Q: How does a small protein grip a site where an exposed strand edge, aromatic side chains and arginines lie close together? The target is a Rad51-like C-terminal domain-containing protein from Chloroflexota, and the binder has 73 residues.

Target: MNSLATPTRNQIQLVVAPHAGRDMMLALASRLAPGHVVRVLDGGNQFNAYTVSREIRRHTAALNQAMNNIRLSRGFTCYQMVVLLADTPTIPDRPVLVLDLLSTFYDESVPLAESHRLLENAIVHLRRLSRTAPVMVSARTPSALCPDRLVLLDLLRAASTRVMTAEAPRLQPIPGLI

Starting binder: MRGVQYDYHYLRDIGNFSRWSLRSLENMLAFLEEIMAQSDDPGSEEYKELRRLYRTVRRYVRQKREALRRRRR

The two are predicted to dock like this:
């Protein structure tokens, strides 16, 4: 079970993982929802209410109240992700979870220089939000078909206070091959 | 009281679908299907507006798929 620590304010915490750490992020949302209104900004079409409801049931009998605490928006372009972040108010003790932030910024229909500037704006807003509330962001590495987009992940890492990187466990070095 | 509070009012003011990638359009179509499937009141004006948006996005998906097929020929 890959469980994420609850984020604290004045930090931008980043998870870089296969599938942008979807299961870990949904588990975190499930742990927070019984006690907090949780702002979920989904950049990768990752949120699943059924999955979250099953996880919440492990933590509380008050399922409906906890589910009602989740405020979900989805961004389908990097322009939308910036707008959604900019429009998110600074509310103390309302955690902000950003699922798969970079997938829309990797979209080749937007020139890299423009995606880079848009990501800089998104980071300004992540920093703004982190001053008053916990902020957790997840991301994946770009496709090998988009190697130039790796600079976007590097930019996000550099802006993050803590970075957790999870390895893909499918292929591991065989002892003695190094 | 239902469940997760879906915030989708910003979708009503979105334009320029012709500039969206096929993947973005397909993801939006799937999201609209999800919202409509969870609706308690499919006769409401809100639902009717979502259905109109759904049909619009579906038209752009079809157009973009056809354009991609022509280029592959």
């Amino acid at each position: 079970m890959n469980s994420l620590a609850t984020p604290t304010r004045n930090q931008i915490q980043l998870v870089v993982a296969p599938h942008a750490g979807r299961d870990m992020m949904l588990a975190l949302a499930s742990r927070l929802a019984p006690g907090h209104v949780v702002r979920v900004l989904d950049g990768g079409n990752q949120f699943n209410a059924y999955t979250v409801s099953r996880e919440i049931r492990r933590h509380t009998a008050a399922l409906n109240q906890a589910m009602n605490n989740i405020r979900l928006s989805r961004g389908f372009t990097c322009y939308q992700m910036v707008v959604l972040l900019a429009d998110t108010p600074t509310i103390p003790d309302r955690p902000v979870l950003v699922l798969d932030l970079l997938s829309t910024f990797y979209d080749e229909s937007v020139p890299l220089a423009e995606s880079h500037r848009l990501l800089e704006n998104a980071i300004v807003h992540l920093r703004r939000l982190s001053r008053t509330a916990p902020v957790m962001v997840s991301a994946r590495t770009p496709s090998a078909l988009c190697p130039d987009r790796l600079v976007l992940l590097d930019l996000l890492r550099a802006a993050s206070t803590r970075v957790m990187t999870a390895e893909a466990p499918r292929l591991q070095p065989i002892p003695g091959l190094i | 009281m239902r469940g997760v509070q879906y915030d989708y009012h910003y979708l009503r003011d979105i334009g320029n679908f012709s500039r969206w990638s096929l993947r973005s359009l397909e993801n939006m179509l799937a999201f609209l299907e999800e919202i409509m499937a969870q609706s308690d009141d499919p006769g409401s004006e809100e639902y009717k507006e979502l259905r109109r948006l759904y049909r619009t996005v579906r038209r752009y998906v079809r157009q973009k798929r056809e354009a991609l097929r022509r280029r592959r020929r």

A: It has to satisfy backbone hydrogen-bonding groups and cover greasy surfaces while accommodating charge. Initially, binder residues 4 to 7 run along the target strand at Ile70 to Ser73, and two binder helices gather around target Phe76. All structures and outcomes here are computed predictions, untested by experiment. Each mutant is compared with the baseline, the best design so far, and only improvements carry forward.

Q: Will the target be bound less tightly after F31L?

A: Yes, less tightly, according to the prediction. Leucine in the binder's second helix still meets target Arg74 and Phe76, but probably covers them less well than a flat ring.

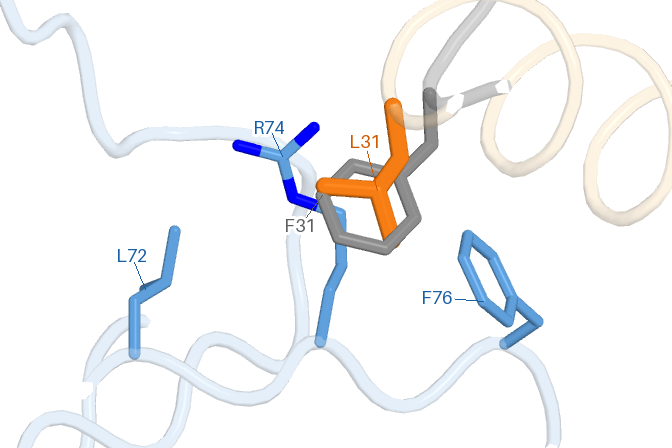
F31L beside target Leu72, Arg74 and Phe76, with the old side chain gray, the new orange and target residues blue. These views use one predicted model apiece and draw its polar contacts as dashes; the description keeps to bonds found in a majority of the models.

Q: How do W20Y and Y60N together alter the interaction?

A: It is predicted to be enhanced, and this mutant becomes the baseline. In a binder loop, Trp20 touches target Phe76, Thr77 and Gln80, whereas tyrosine keeps only Thr77. Position 60, in the third helix, makes no lasting contact either way. The contacts don't explain the gain, and this pair alone cannot assign credit.

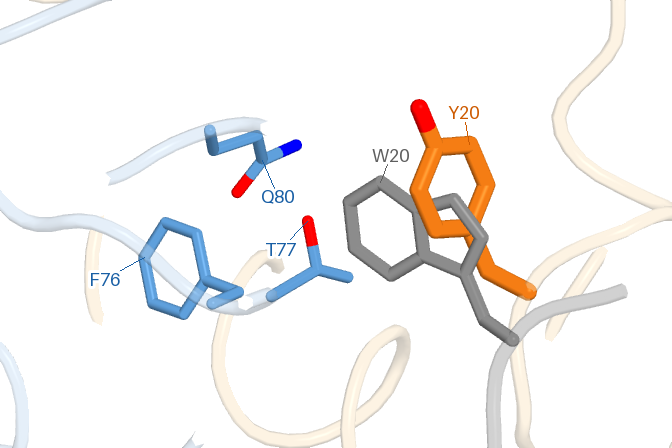
W20Y with target Phe76, Thr77 and Gln80.

Q: What is the binding consequence of E34A?

A: Essentially unaltered binding is predicted. Alanine gives up the salt bridge from the second helix to target Arg74. That pairing seems to add little, perhaps because water competes for both charges.

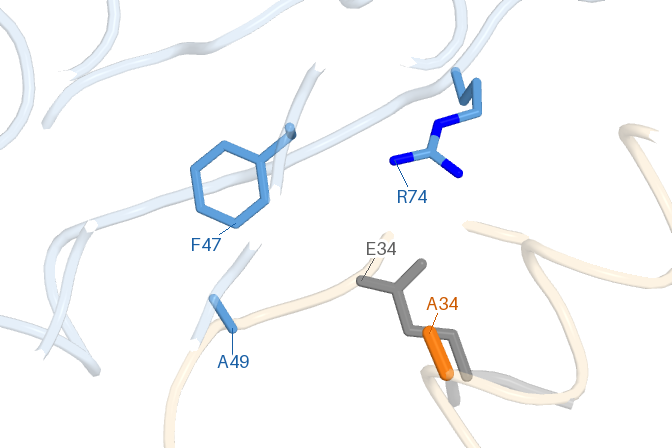
E34A with target Phe47, Ala49 and Arg74.

Q: Is the target held less tightly after M28K with F31Y?

A: Yes, far less tightly in the prediction. Tyr31 keeps the ring contacts and adds a hydrogen bond to the backbone of target Leu72. Lys28, also in the second helix, lies against target Phe76 as methionine does. Bringing a charge to that greasy contact may be costly, though the changes aren't separated here.

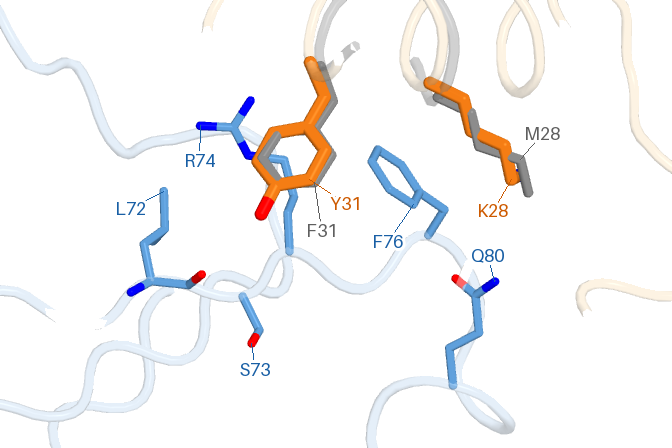
M28K and F31Y with target Leu72, Ser73, Arg74, Phe76 and Gln80.

Q: State how D7E with L11I affects the interaction.

A: It is predicted to be diminished. Binder Asp7 pairs with the backbone of target Leu72, hydrogen-bonds to Ser73 and forms a salt bridge with Arg39. Glutamate loses all of these, instead touching target Arg74 and Phe76 and bonding to the Arg74 backbone. Ile11, in the first helix, still meets target Phe76. Disrupted strand pairing is a plausible cause, but either change could contribute.

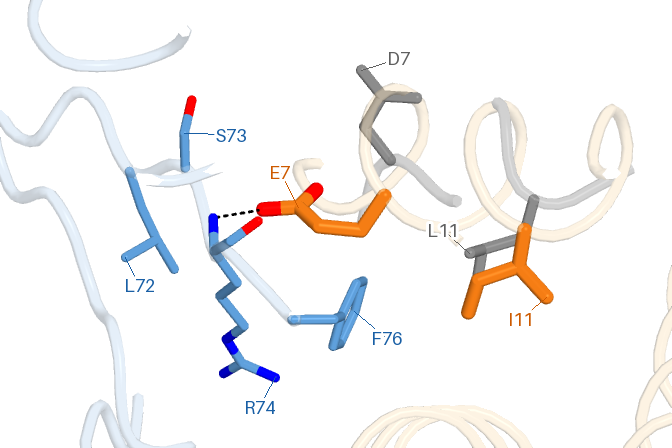
D7E and L11I near target Leu72, Ser73, Arg74 and Phe76, with the old binder laid onto the new pose.

Q: Summarise the consequence of S24A with F31Y.

A: Enhanced binding is predicted, making this the baseline. Ala24, in the second helix, gives up serine's hydrogen bond to the backbone of target Phe76 and only grazes that residue. Tyr31 keeps target Arg74 and Phe76, while adding contact with Leu72 and a hydrogen bond to its backbone. Binder Asp7 loses its salt bridge. The new hydroxyl may help, although neither change is tested alone. Tyrosine's presence here also casts suspicion on Lys28 in the earlier pair.

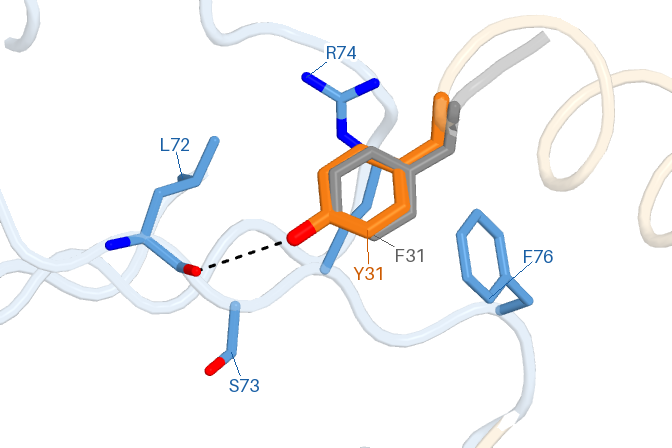
F31Y with target Leu72, Ser73, Arg74 and Phe76.

Q: Will V4M loosen the hold on the target?

A: Yes, the modelled hold is much looser. Val4, in the binder's opening stretch, rests on target Phe47 and Ile70. Methionine also reaches Ala49, Met67 and Leu72, yet touching more does not mean fitting better. Compact, branched valine may better support the extended backbone that pairs with the target strand.

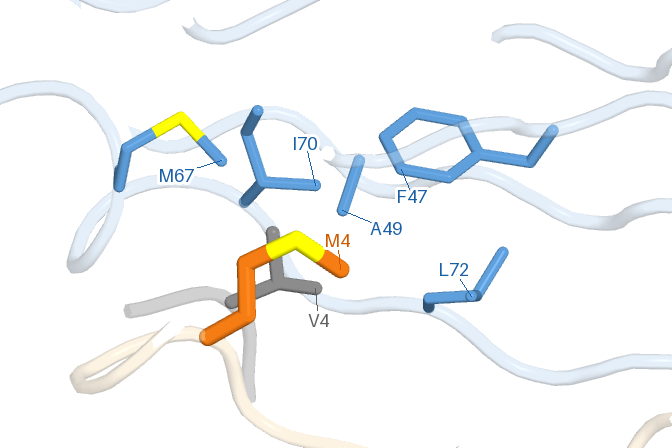
V4M with target Phe47, Ala49, Met67, Ile70 and Leu72.

Q: How does Y20W alter the interaction?

A: The predicted interaction is diminished. Restoring tryptophan recovers contact with target Phe76 and Gln80 alongside Thr77, while binder Tyr10 leaves Phe76. The larger ring may disturb its neighbors. This reversal suggests that Tyr20 contributes to the earlier paired gain.

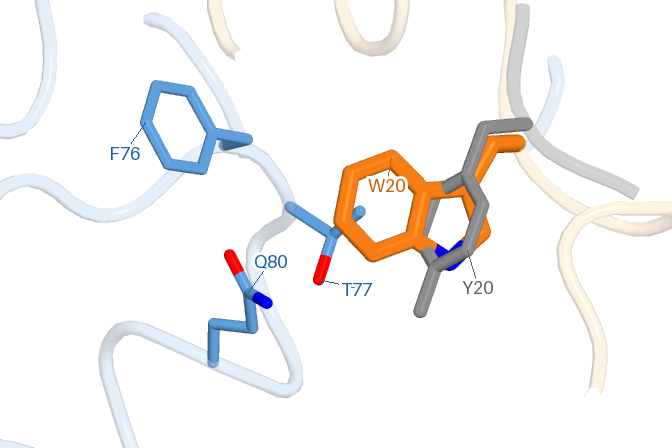
Y20W with target Phe76, Thr77 and Gln80.

Q: What does M28L mean for binding?

A: Reduced binding is predicted. Both side chains sit against target Phe76, so the contact itself says little. Unbranched, flexible methionine may mold to the ring better than leucine, without carrying lysine's charge.

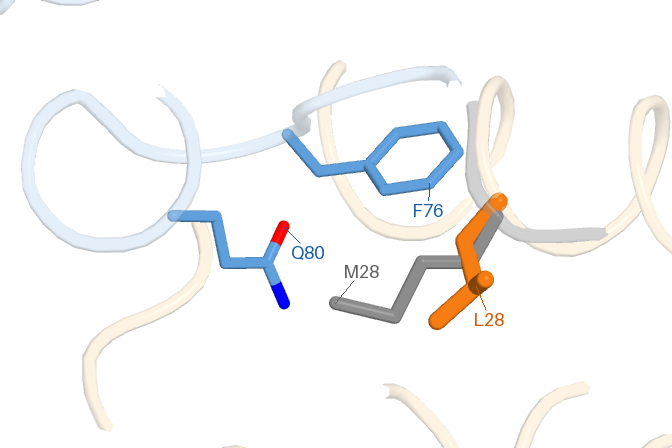
M28L with target Phe76 and Gln80.

Q: Will the target be bound less tightly after L11V with E34W?

A: Yes, much less tightly, as modelled. The shorter Val11 scarcely reaches target Phe76, and Trp34 trades the Arg74 salt bridge for contact with target Tyr50. Since alanine at 34 is tolerated, the missing bridge is an unlikely explanation. Poorer coverage of Phe76, tryptophan's bulk or both could be responsible.

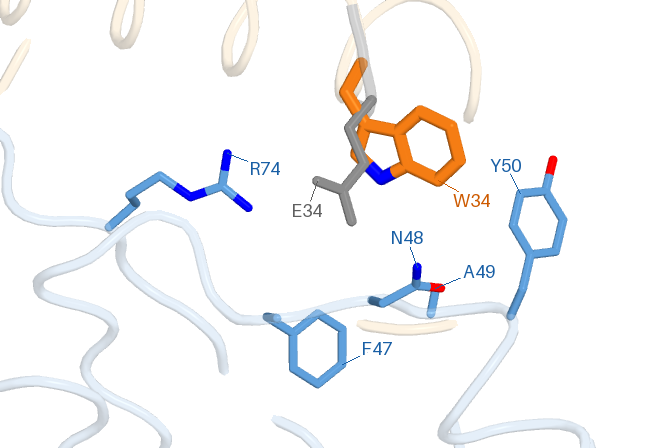
E34W with target Phe47, Asn48, Ala49, Tyr50 and Arg74.

Q: How do Y6F and A24V affect the interaction?

A: They leave it about the same in the prediction. Phe6 rests on target Leu72 as tyrosine does, suggesting that the hydroxyl is dispensable. Val24 only brushes target Phe76 and Thr77. A new salt bridge from binder Arg23 to target Asp107 brings no evident net gain.

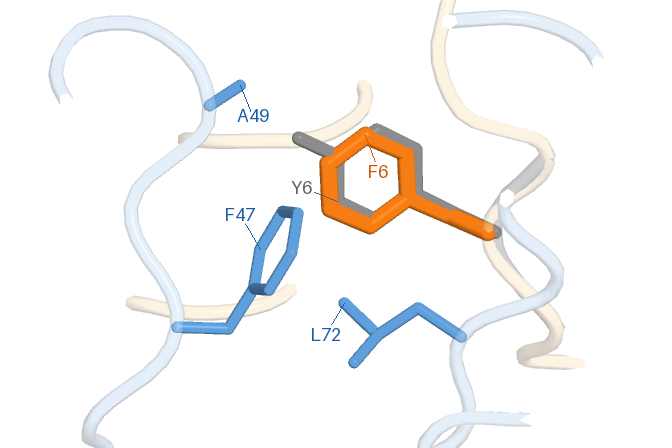
Y6F with target Phe47, Ala49 and Leu72.

Q: Summarise the binding consequence of Y6Q.

A: Greatly reduced binding is predicted. Glutamine still touches target Leu72, but replaces a broad aromatic face with a flexible, polar side chain. Taken with the phenylalanine mutant, this suggests that the ring matters.

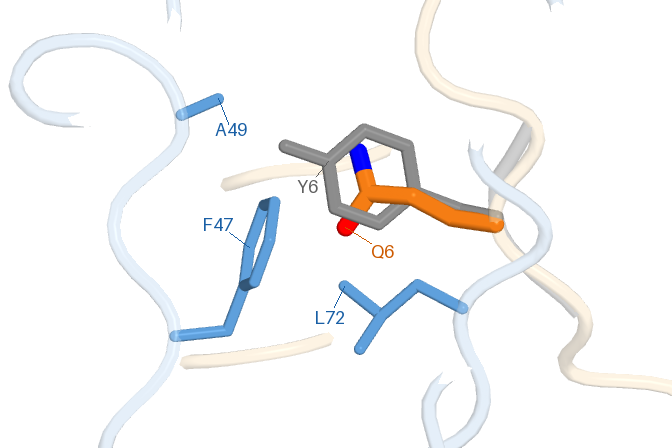
Y6Q with target Phe47, Ala49 and Leu72.

Q: Will E34D weaken binding?

A: No, predicted binding is about equally tight. The shorter aspartate hardly reaches target Arg74 and loses the salt bridge. As with alanine, that bridge appears optional.

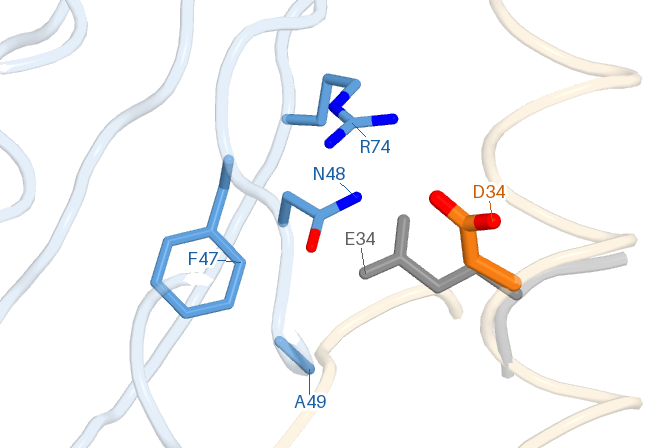
E34D with target Phe47, Asn48, Ala49 and Arg74.

Q: State how L11I with E34R alters the interaction.

A: It is predicted to be sharply diminished. Ile11 retains contact with target Phe76, while Arg34 puts a positive charge close to target Arg74. Repulsion could cost more than simply losing the bridge. However, isoleucine appears in both this mutant and an earlier weakened one, so it may share the blame.

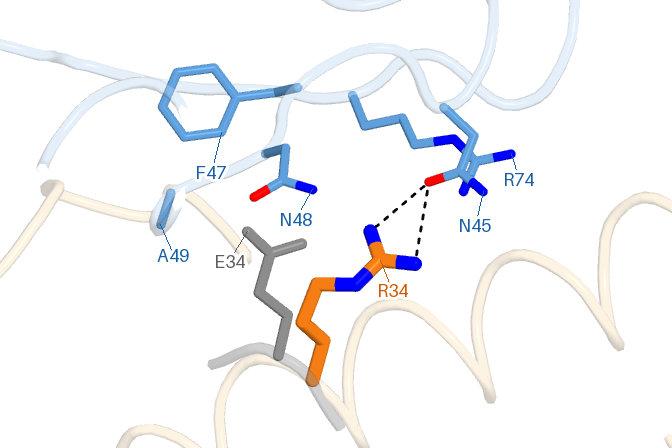
E34R with target Asn45, Phe47, Asn48, Ala49 and Arg74.

Q: What is the consequence of Y8T?

A: Reduced binding is predicted. Neither side chain at this loop position has a persistent target contact, though binder Tyr10 loses its contact with target Phe76. The effect may be indirect, through the shape of the binder's loop, but the contacts don't settle it.

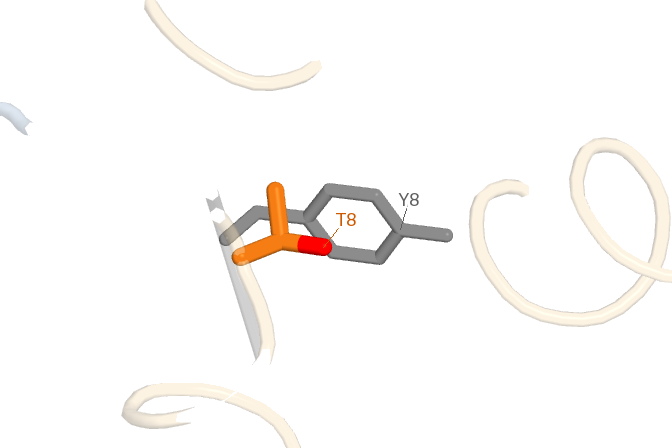
Y8T, with no target residue near enough to be drawn.

Q: Will the target be bound less tightly after Y10H?

A: No, more tightly in the prediction, and this mutant becomes the baseline. In the first helix, histidine preserves tyrosine's hydrogen bond to the backbone of target Arg74 and its contact with Leu84, while exchanging Phe76 for Gln80. Neighboring binder His9 gains a hydrogen bond to target Asp87. The smaller polar ring may let the helix settle more comfortably.

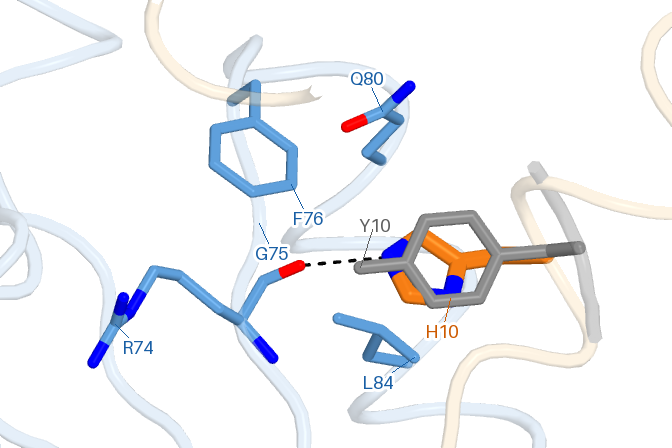
Y10H with target Arg74, Gly75, Phe76, Gln80 and Leu84.

Q: How does D7I alter the interaction?

A: The modelled interaction is greatly diminished. Isoleucine touches target Leu72 and Ser73, but aspartate's hydrogen bond to Ser73 and the backbone pairing with Leu72 both disappear. The glutamate mutant loses these too, suggesting that a short polar side chain helps keep this stretch aligned.

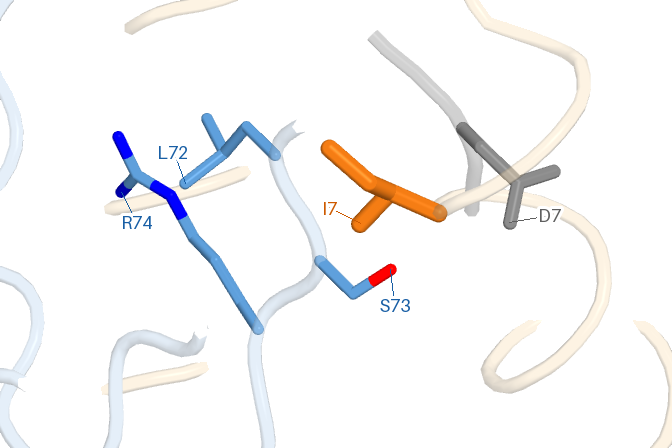
D7I near target Leu72, Ser73 and Arg74, with the old binder laid onto the new pose.

Q: Which design is best overall?

A: The one carrying W20Y, Y60N, S24A, F31Y and Y10H. It is predicted to bind far better than the starting design, with a confidently modelled interface.

Final binder: MRGVQYDYHHLRDIGNFSRYSLRALENMLAYLEEIMAQSDDPGSEEYKELRRLYRTVRRNVRQKREALRRRRR

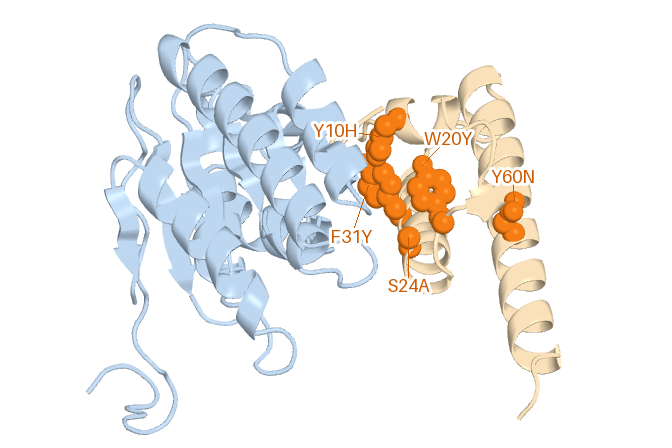
The final complex, with the target pale blue, the binder pale orange and side chains that differ from the start as orange spheres.

Q: What does this target want from a binder?

A: The predictions favor backbone pairing with target Ile70 and Leu72, supplied by binder Gln5 and Asp7, with Asp7 also bonding to target Ser73. Alongside it, they favor compact valine at 4 and an aromatic ring at 6. Target Phe76 is covered by binder Leu11, Met28 and Tyr31, with Tyr31 also bonding to the target's backbone. Histidine at 10 and tyrosine at 20 are preferred to the larger rings tried there, and Tyr8 is worth keeping despite having no steady contact.

The predictions disfavor methionine at 4, glutamine at 6, isoleucine at 7 and leucine at 28 or 31. Paired changes also warn, less certainly, against glutamate at 7, branching near the backbone at 11, charge at 28, and bulk or positive charge at 34, where the salt bridge itself appears dispensable.